The target is a bacterial cytochrome c-L: MTLKTIFLAGGAALAFTFAAAAQMQFSHTVEGTPLDLSFAPEEGRDTEAVKAFLQTGVNQYNEQPDALKEGEELYLTACSGCHGHVAEGKLGPGLNDSYWTYPKNETDKGLFETIYGGAQGMMGPQYGHLNLDEMLKVMAWTRHLFTGDPSEAVWLTREQRQSFKPYGSEGG

The starting design is a 79-residue minibinder: SKEELKKMSKEELALYREMKKEKKKNPNFKDEFREVMLYELMEFIEENPGLSKKEIKELEKEFDDMMDEIFDLVKDVPQ

This is the structural model for those sequences.
């Protein structure tokens, strides 16, 4: 089955997405039900990055040095206990390779849905611990931790893959 | 691209017209379109657990090629 056939069969869904226009719809990764973003703290809702992300699904903090510094601190506090110090996996799955339990997590929209609303088991929703801006910074740090071949990083465009350096390869 | 348009099926032309409309409305069309389509691809992969790692990698490569092809088709459409 070719990709063109898949997308042409889904043409109505695509038209709906673009015709709905200004705000993306976010869904719980496991349940498929709408996420209520009003549960997140009021702080951090109105940053340029959050407004752009809610409209486009694109995370402006990806590979941005200042955001990565904050994202690292947030990751170590909120995520590393279950996912490991460099996202190698512990109680929770690794987040630094090309394998994802939920394929949607290879998109920033899907990764946000999983972090905000939680998944199964011990991965509870993070809206009680992080505001929206902080979630984007944690997501950016998680993407920065990728250790695999950049050609496998589908969340990056081809241009971005050319400059991306897998985490831990600075000496190579 | 007029030659490419002549070869397109009825469904492909309908999709092309919608993309032109969205590009005129949206200065960030490329980034938004790619994100939406990638999300759809990942949902397809999730719904088809029988796909091998090789098949998934081929779909991901085909995705990138299709994005390049689509953006080439609409590169001259003014915003």
């Amino acid at each position: 089955m070719t990709l063109k056939t898949i997308f042409l069969a889904g043409g109505a869904a695509l038209a709906f997405t673009f015709a709905a226009a200004a705000q993306m719809q976010f869904s719980h990764t496991v349940e498929g039900t709408p996420l209520d973003l009003s549960f997140a703290p009021e702080e951090g809702r109105d940053t340029e990055a959050v407004k752009a992300f809610l409209q486009t699904g694109v995370n402006q903090y990806n590979e941005q040095p200042d955001a990565l510094k904050e994202g690292e601190e947030l990751y170590l506090t909120a995520c590393s206990g279950c996912h490991g110090h460099v996202a190698e996996g512990k109680l929770g799955p690794g987040l630094n390779d090309s394998y994802w339990t939920y394929p949607k997590n290879e998109t920033d929209k899907g990764l946000f849905e999983t972090i905000y609303g939680g998944a199964q088991g011990m991965m509870g929703p993070q809206y009680g611990h992080l505001n929206l801006d902080e979630m984007l910074k944690v997501m950016a740090w998680t993407r920065h931790l990728f250790t695999g071949d950049p050609s496998e990083a589908v969340w990056l465009t081809r241009e971005q893959r050319q400059s991306f350096k897998p985490y831990g390869s600075e000496g190579g | 691209s007029k030659e490419e348009l002549k070869k397109m099926s009825k469904e492909e032309l309908a999709l092309y017209r919608e993309m032109k409309k969205e590009k005129k409305k949206n200065p960030n069309f490329k980034d938004e379109f790619r994100e939406v389509m990638l999300y759809e691809l990942m949902e397809f992969i999730e719904e088809n657990p029988g796909l091998s790692k090789k098949e998934i990698k081929e779909l991901e490569k085909e995705f990138d090629d299709m994005m390049d092809e689509i953006f080439d088709l609409v590169k001259d459409v003014p915003q």

The site spans the target's largely hydrophobic N-terminal stretch, the area around Thr56, and two charge-rich regions, Pro103 to Glu113 and Asp149 to Arg161. The binder meets it mainly with its third and fourth helices. Every structure and effect described here is computed, and none rests on a binding measurement.

## Step 1: Positions 32 and 36

What do E32K and V36I, in the binder's third helix, do to the starting design?

Prediction: The modelled interface improves. Glu32 packs only on target Thr56, while Lys32 also reaches Phe18 and Met24 and hydrogen-bonds to the Ala21 backbone. Val36 has no steady contact, but Ile36 meets Phe18 and Met24. Longer side chains seem to suit this greasy patch, though neither swap can be credited alone. This design becomes the current lead.

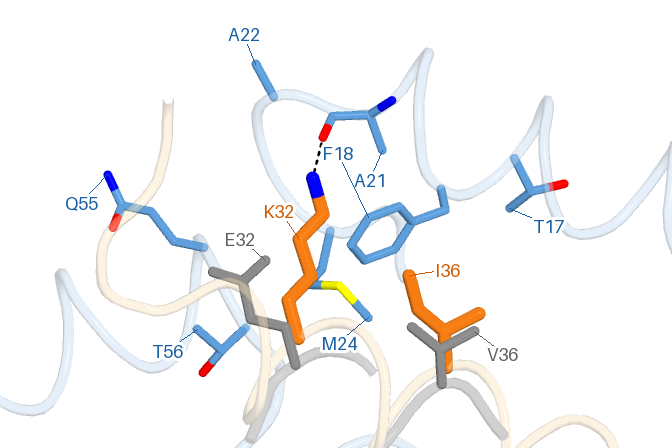
E32K and V36I near target Phe18, Met24 and Thr56, with old side chains gray, new ones orange and target residues blue. Each close-up shows one of several predicted models, with close polar atoms joined by dashes; the discussion ignores those that don't recur across predictions.

## Step 2: Positions 35 and 42

How do E35L and M42I fare in the same helix?

Prediction: The design ranks far lower, with no reliable pose. In the current lead, Glu35 hydrogen-bonds to the backbone of target Asp108 and Lys109, which a leucine side chain cannot do. Met42 lies against target Pro103, Lys104 and Glu106, where branched isoleucine may fit poorly. Either swap could be responsible.

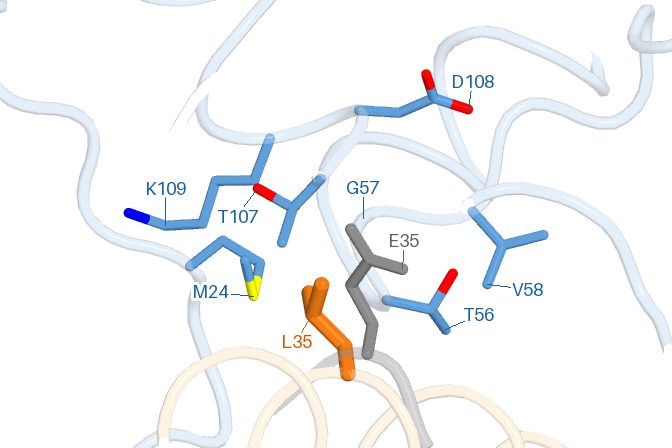
E35L near target Gly57, Asp108 and Lys109.

## Step 3: Position 62

What follows from E62S in the fourth helix?

Prediction: The modelled interface deteriorates sharply, leaving the binder's placement uncertain. Glu62 packs on target Leu3 and hydrogen-bonds to its backbone. Serine is probably too short for this, which may matter in this design.

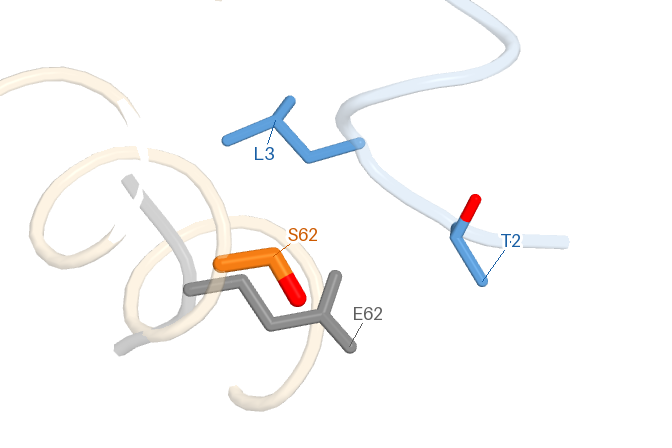
E62S laid onto the earlier pose, beside target Thr2 and Leu3.

## Step 4: Position 46

Does E46M suit the third helix?

Prediction: The swap is computed to be strongly unfavorable, and no dependable pose emerges. Glu46 rests on target Pro103. Methionine could plausibly do the same, so this contact does not explain the result.

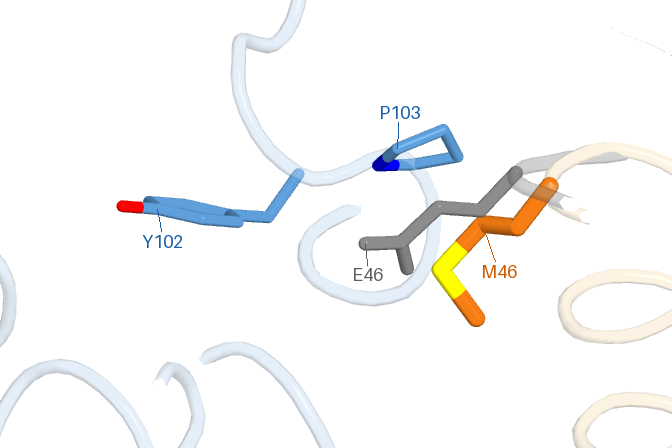
E46M laid onto the earlier pose, beside target Tyr102 and Pro103.

## Step 5: Positions 9 and 69

What about S9H in a loop, with E69R in the fourth helix?

Prediction: The pair ranks much lower, and the model cannot place the binder with confidence. Ser9 has no steady target contact, while Glu69 forms a salt bridge with target Lys4. Arginine would put like charges together there, though the histidine may also contribute.

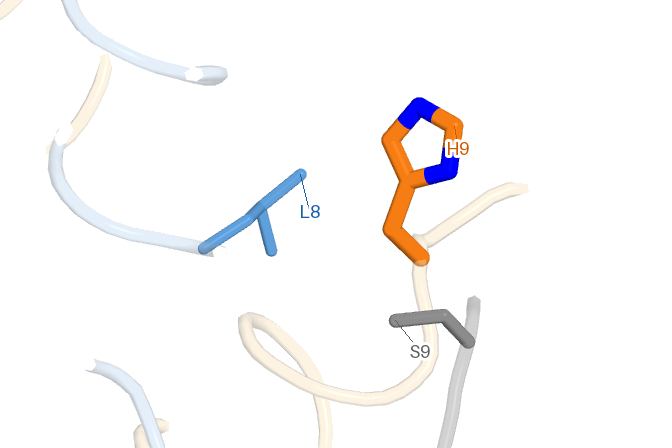
S9H laid onto the earlier pose, near target Leu8.

## Step 6: Positions 38 and 60

How does the interface respond to L38D and E60L?

Prediction: It deteriorates greatly in the model, losing any clear pose. Leu38 packs on target Thr107 and Val154, where burying an aspartate's charge would probably be costly. Glu60 also touches Val154, but sits near the like-charged target Glu106. Leucine's separate effect there is unknown.

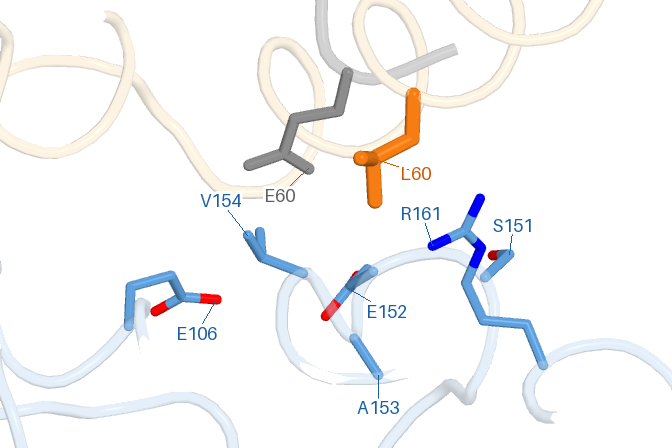
E60L near target Glu106, Glu152 and Val154.

## Step 7: Position 41

What does the conservative swap L41I do?

Prediction: The design ranks far lower and has no trustworthy pose. Leu41 only grazes target Leu3 and Phe7, so its contacts explain little. Isoleucine's branching near the backbone may disturb the third helix.

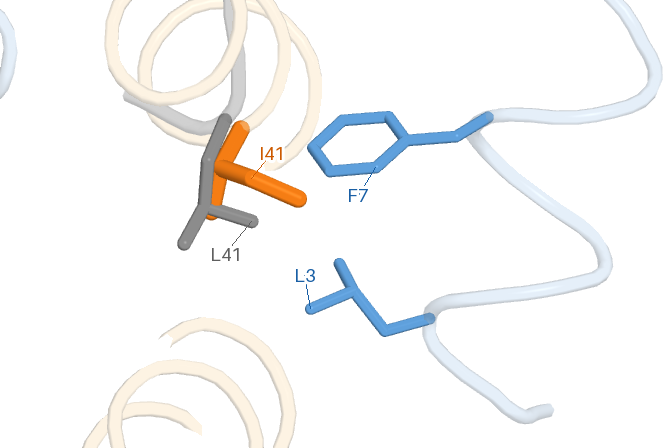
L41I laid onto the earlier pose, near target Leu3 and Phe7.

## Step 8: Positions 39 and 60

What happens when Y39N accompanies E60L?

Prediction: The combination is computed to be highly unfavorable, with the pose unresolved. Tyr39 lies against target Lys104, Lys109 and Gly110 and hydrogen-bonds to Glu113. Asparagine lacks the ring's surface and reach, a plausible cause, although Leu60, replacing the glutamate beside target Val154, is present too.

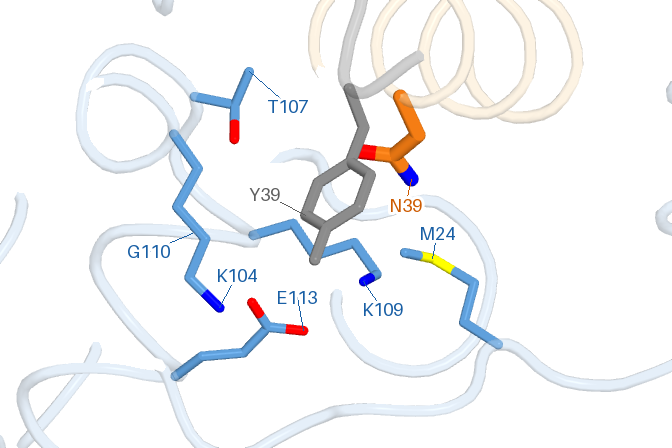
Y39N near target Lys104, Lys109 and Glu113.

## Step 9: Position 36

Where does I36G leave the design?

Prediction: It ranks far below the current lead, without a convincing pose. Ile36 packs on target Phe18 and Met24. Glycine offers them no side chain and tends to loosen helices, and both effects may count.

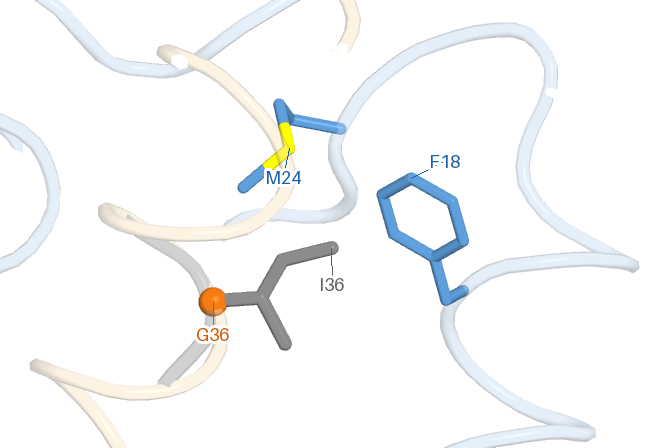
I36G laid onto the earlier pose, beside target Phe18 and Met24.

## Step 10: Position 60

What comes of reversing a charge with E60K?

Prediction: The modelled interface improves. Where Glu60 faces a like charge in target Glu106, Lys60 forms salt bridges with both Glu106 and Glu152 and still packs on Val154. Binder Lys57 moves its salt bridge from Glu152 to target Asp149. Turning repulsion into attraction is the likely benefit, and this becomes the current lead.

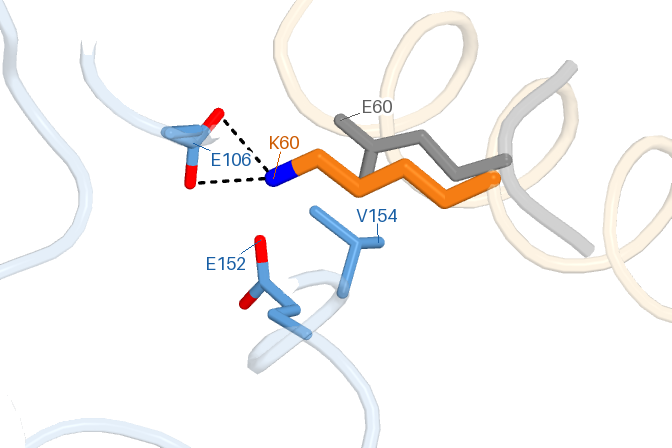
E60K with target Glu106, Glu152 and Val154.

## Step 11: Position 69

How does removing a charge with E69Q play out?

Prediction: The ranking is essentially unchanged. In the current lead, Glu69 no longer holds target Lys4 steadily, and Gln69 finds no partner either. The charge appears dispensable here, and the swap is not kept.

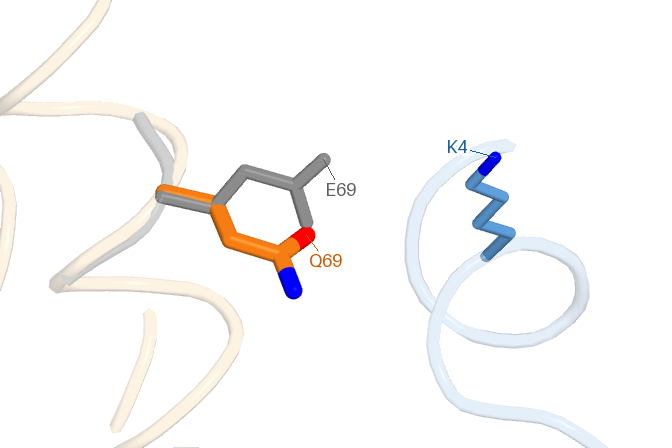
E69Q near target Lys4.

## Step 12: Position 40

And E40Q, in the third helix?

Prediction: The design ranks about level with the current lead. Glu40 brushes target Phe7 and Ala15, whereas Gln40 packs on Leu14. A neutral side chain might seem better suited to these nonpolar neighbors, but no clear gain appears, and Glu40 stays.

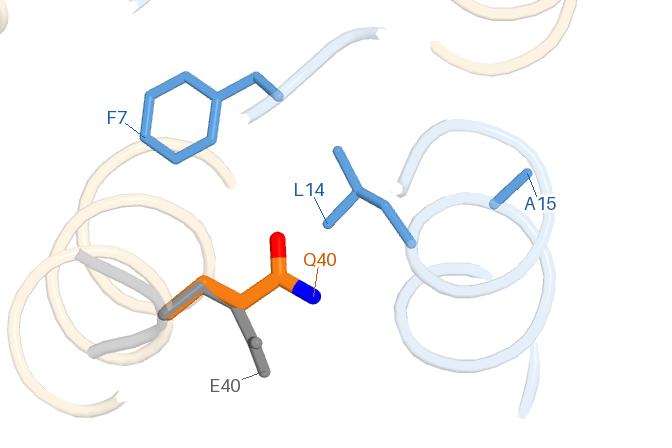
E40Q near target Phe7, Leu14 and Ala15.

## Step 13: Positions 36 and 60

What is the effect of I36V together with K60R?

Prediction: The modelled interface deteriorates. Ile36 now touches target Ala19 and Met24, while Val36 meets Ala15, Phe18 and Met24. Arg60 keeps lysine's salt bridge to Glu106 but not that to Glu152, and binder Lys57 loses target Asp149. Poorer charge pairing may be the cause, but the swaps are not separated.

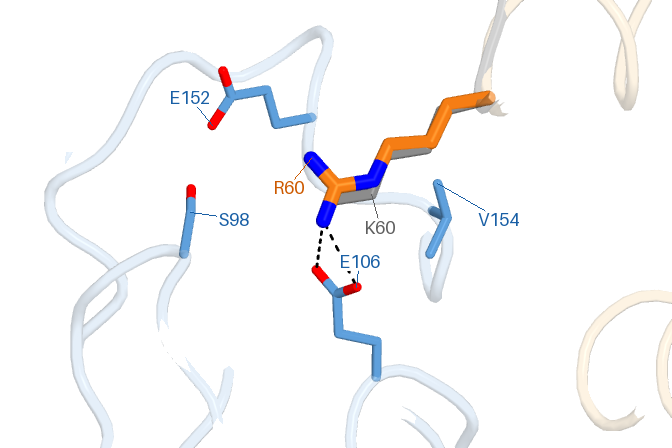
K60R with target Glu106, Glu152 and Val154.

## Step 14: Position 62

What does E62S do in the current lead, which carries Lys60?

Prediction: This design ranks higher and becomes the current lead. Ser62 gives up glutamate's contacts with target Leu3 and makes no steady ones. Elsewhere, binder Lys61 gains target Ser151, and binder Asp64 hydrogen-bonds to the Arg158 backbone. The contacts do not clearly explain the reversal from step 3, but Lys60 may anchor the fourth helix enough to make Leu3 less important.

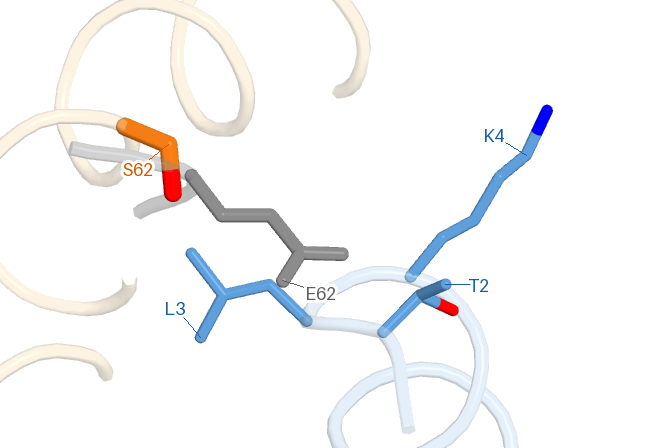
E62S near target Thr2, Leu3 and Lys4.

## Step 15: Position 37

How does M37V fare in the third helix?

Prediction: The swap is computed to be unfavorable. Met37 packs on target Phe7, while Val37 only skims Ala15. Valine probably lacks the length to cover the aromatic ring.

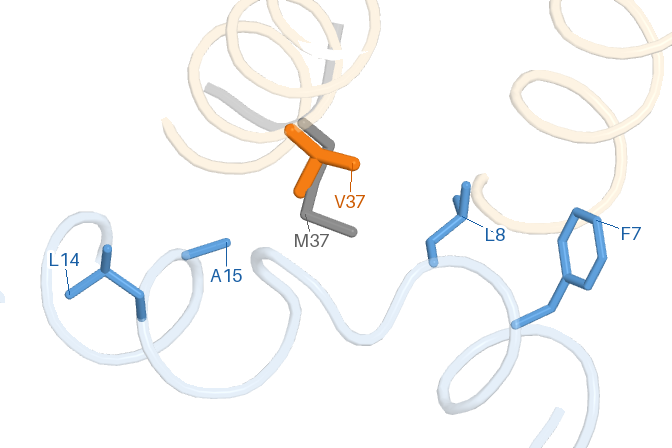
M37V near target Phe7 and Ala15.

## Step 16: Positions 35 and 37

What do two small polar residues bring in E35S and M37T?

Prediction: The pair ranks lower. Ser35 still touches target Gly57, but trades glutamate's hydrogen bonds to the Asp108 and Lys109 backbone for one to the Thr56 backbone. Thr37 keeps methionine's contact with Phe7, though it offers less nonpolar surface. Either change could account for the decline.

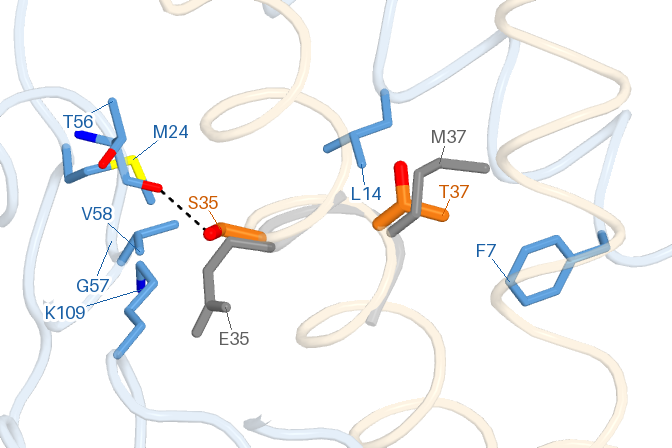
E35S and M37T near target Phe7, Thr56, Gly57 and Lys109.

## Step 17: Positions 22 and 67

What results from E22Q in the second helix and M67I in the fourth?

Prediction: The modelled interface improves, and both swaps are kept. Glu22 has no steady contact, whereas Gln22 packs on target Phe16, perhaps because a neutral amide sits more easily against the ring. Neither Met67 nor Ile67 steadily touches the target, though an indirect effect is possible. Binder Glu40 also gains a hydrogen bond to the target's Ala15 backbone.

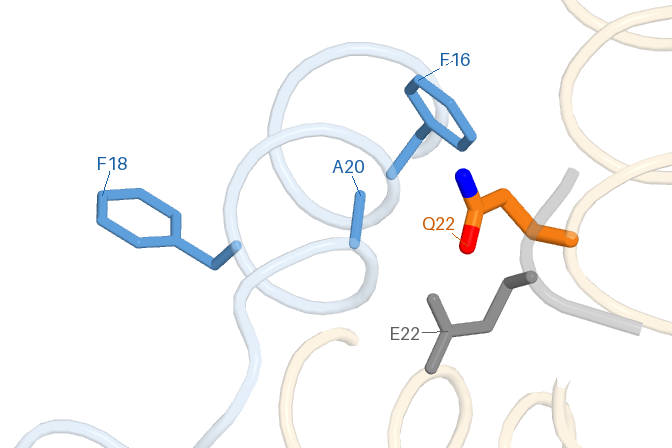
E22Q near target Phe16, Phe18 and Ala20.

## What this target wants

The best design overall comes from step 17 and carries E22Q, E32K, V36I, E60K, E62S and M67I. It ranks far above the start, with a confidently predicted interface.

Its sequence is: SKEELKKMSKEELALYREMKKQKKKNPNFKDKFREIMLYELMEFIEENPGLSKKEIKELKKSFDDMIDEIFDLVKDVPQ

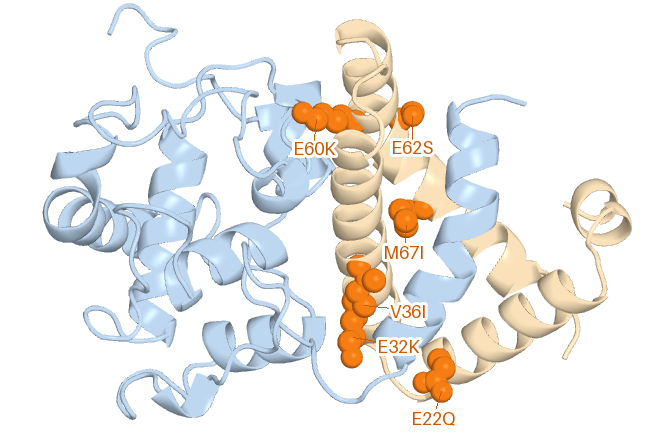
The whole final complex, with the target pale blue, the binder pale orange and side chains that differ from the start as orange spheres.

The predictions favor nonpolar coverage of the target's N-terminal stretch, with binder Ile36 against Phe18 and Met24 and the long Met37 against Phe7. Lys32 near Met24 and Gln22 on Phe16 fit this picture, though each arrives with a second swap. Along the third helix, the models favor keeping Glu35, hydrophobic Leu38 and Met42, and Tyr39 for its hydrogen bond to target Glu113, all on evidence from paired swaps.

In the fourth helix, the predictions favor matched charges: Lys60 between target Glu106 and Glu152, with binder Asp64, Asp65 and Asp68 remaining paired with target Arg161 or Arg158. They disfavor an acid at 60, glycine at 36, valine at 37, isoleucine at 41 and methionine at 46. Serine at 62 is favored only with Lys60 in place, so a swap's predicted value can depend on the rest of the binder.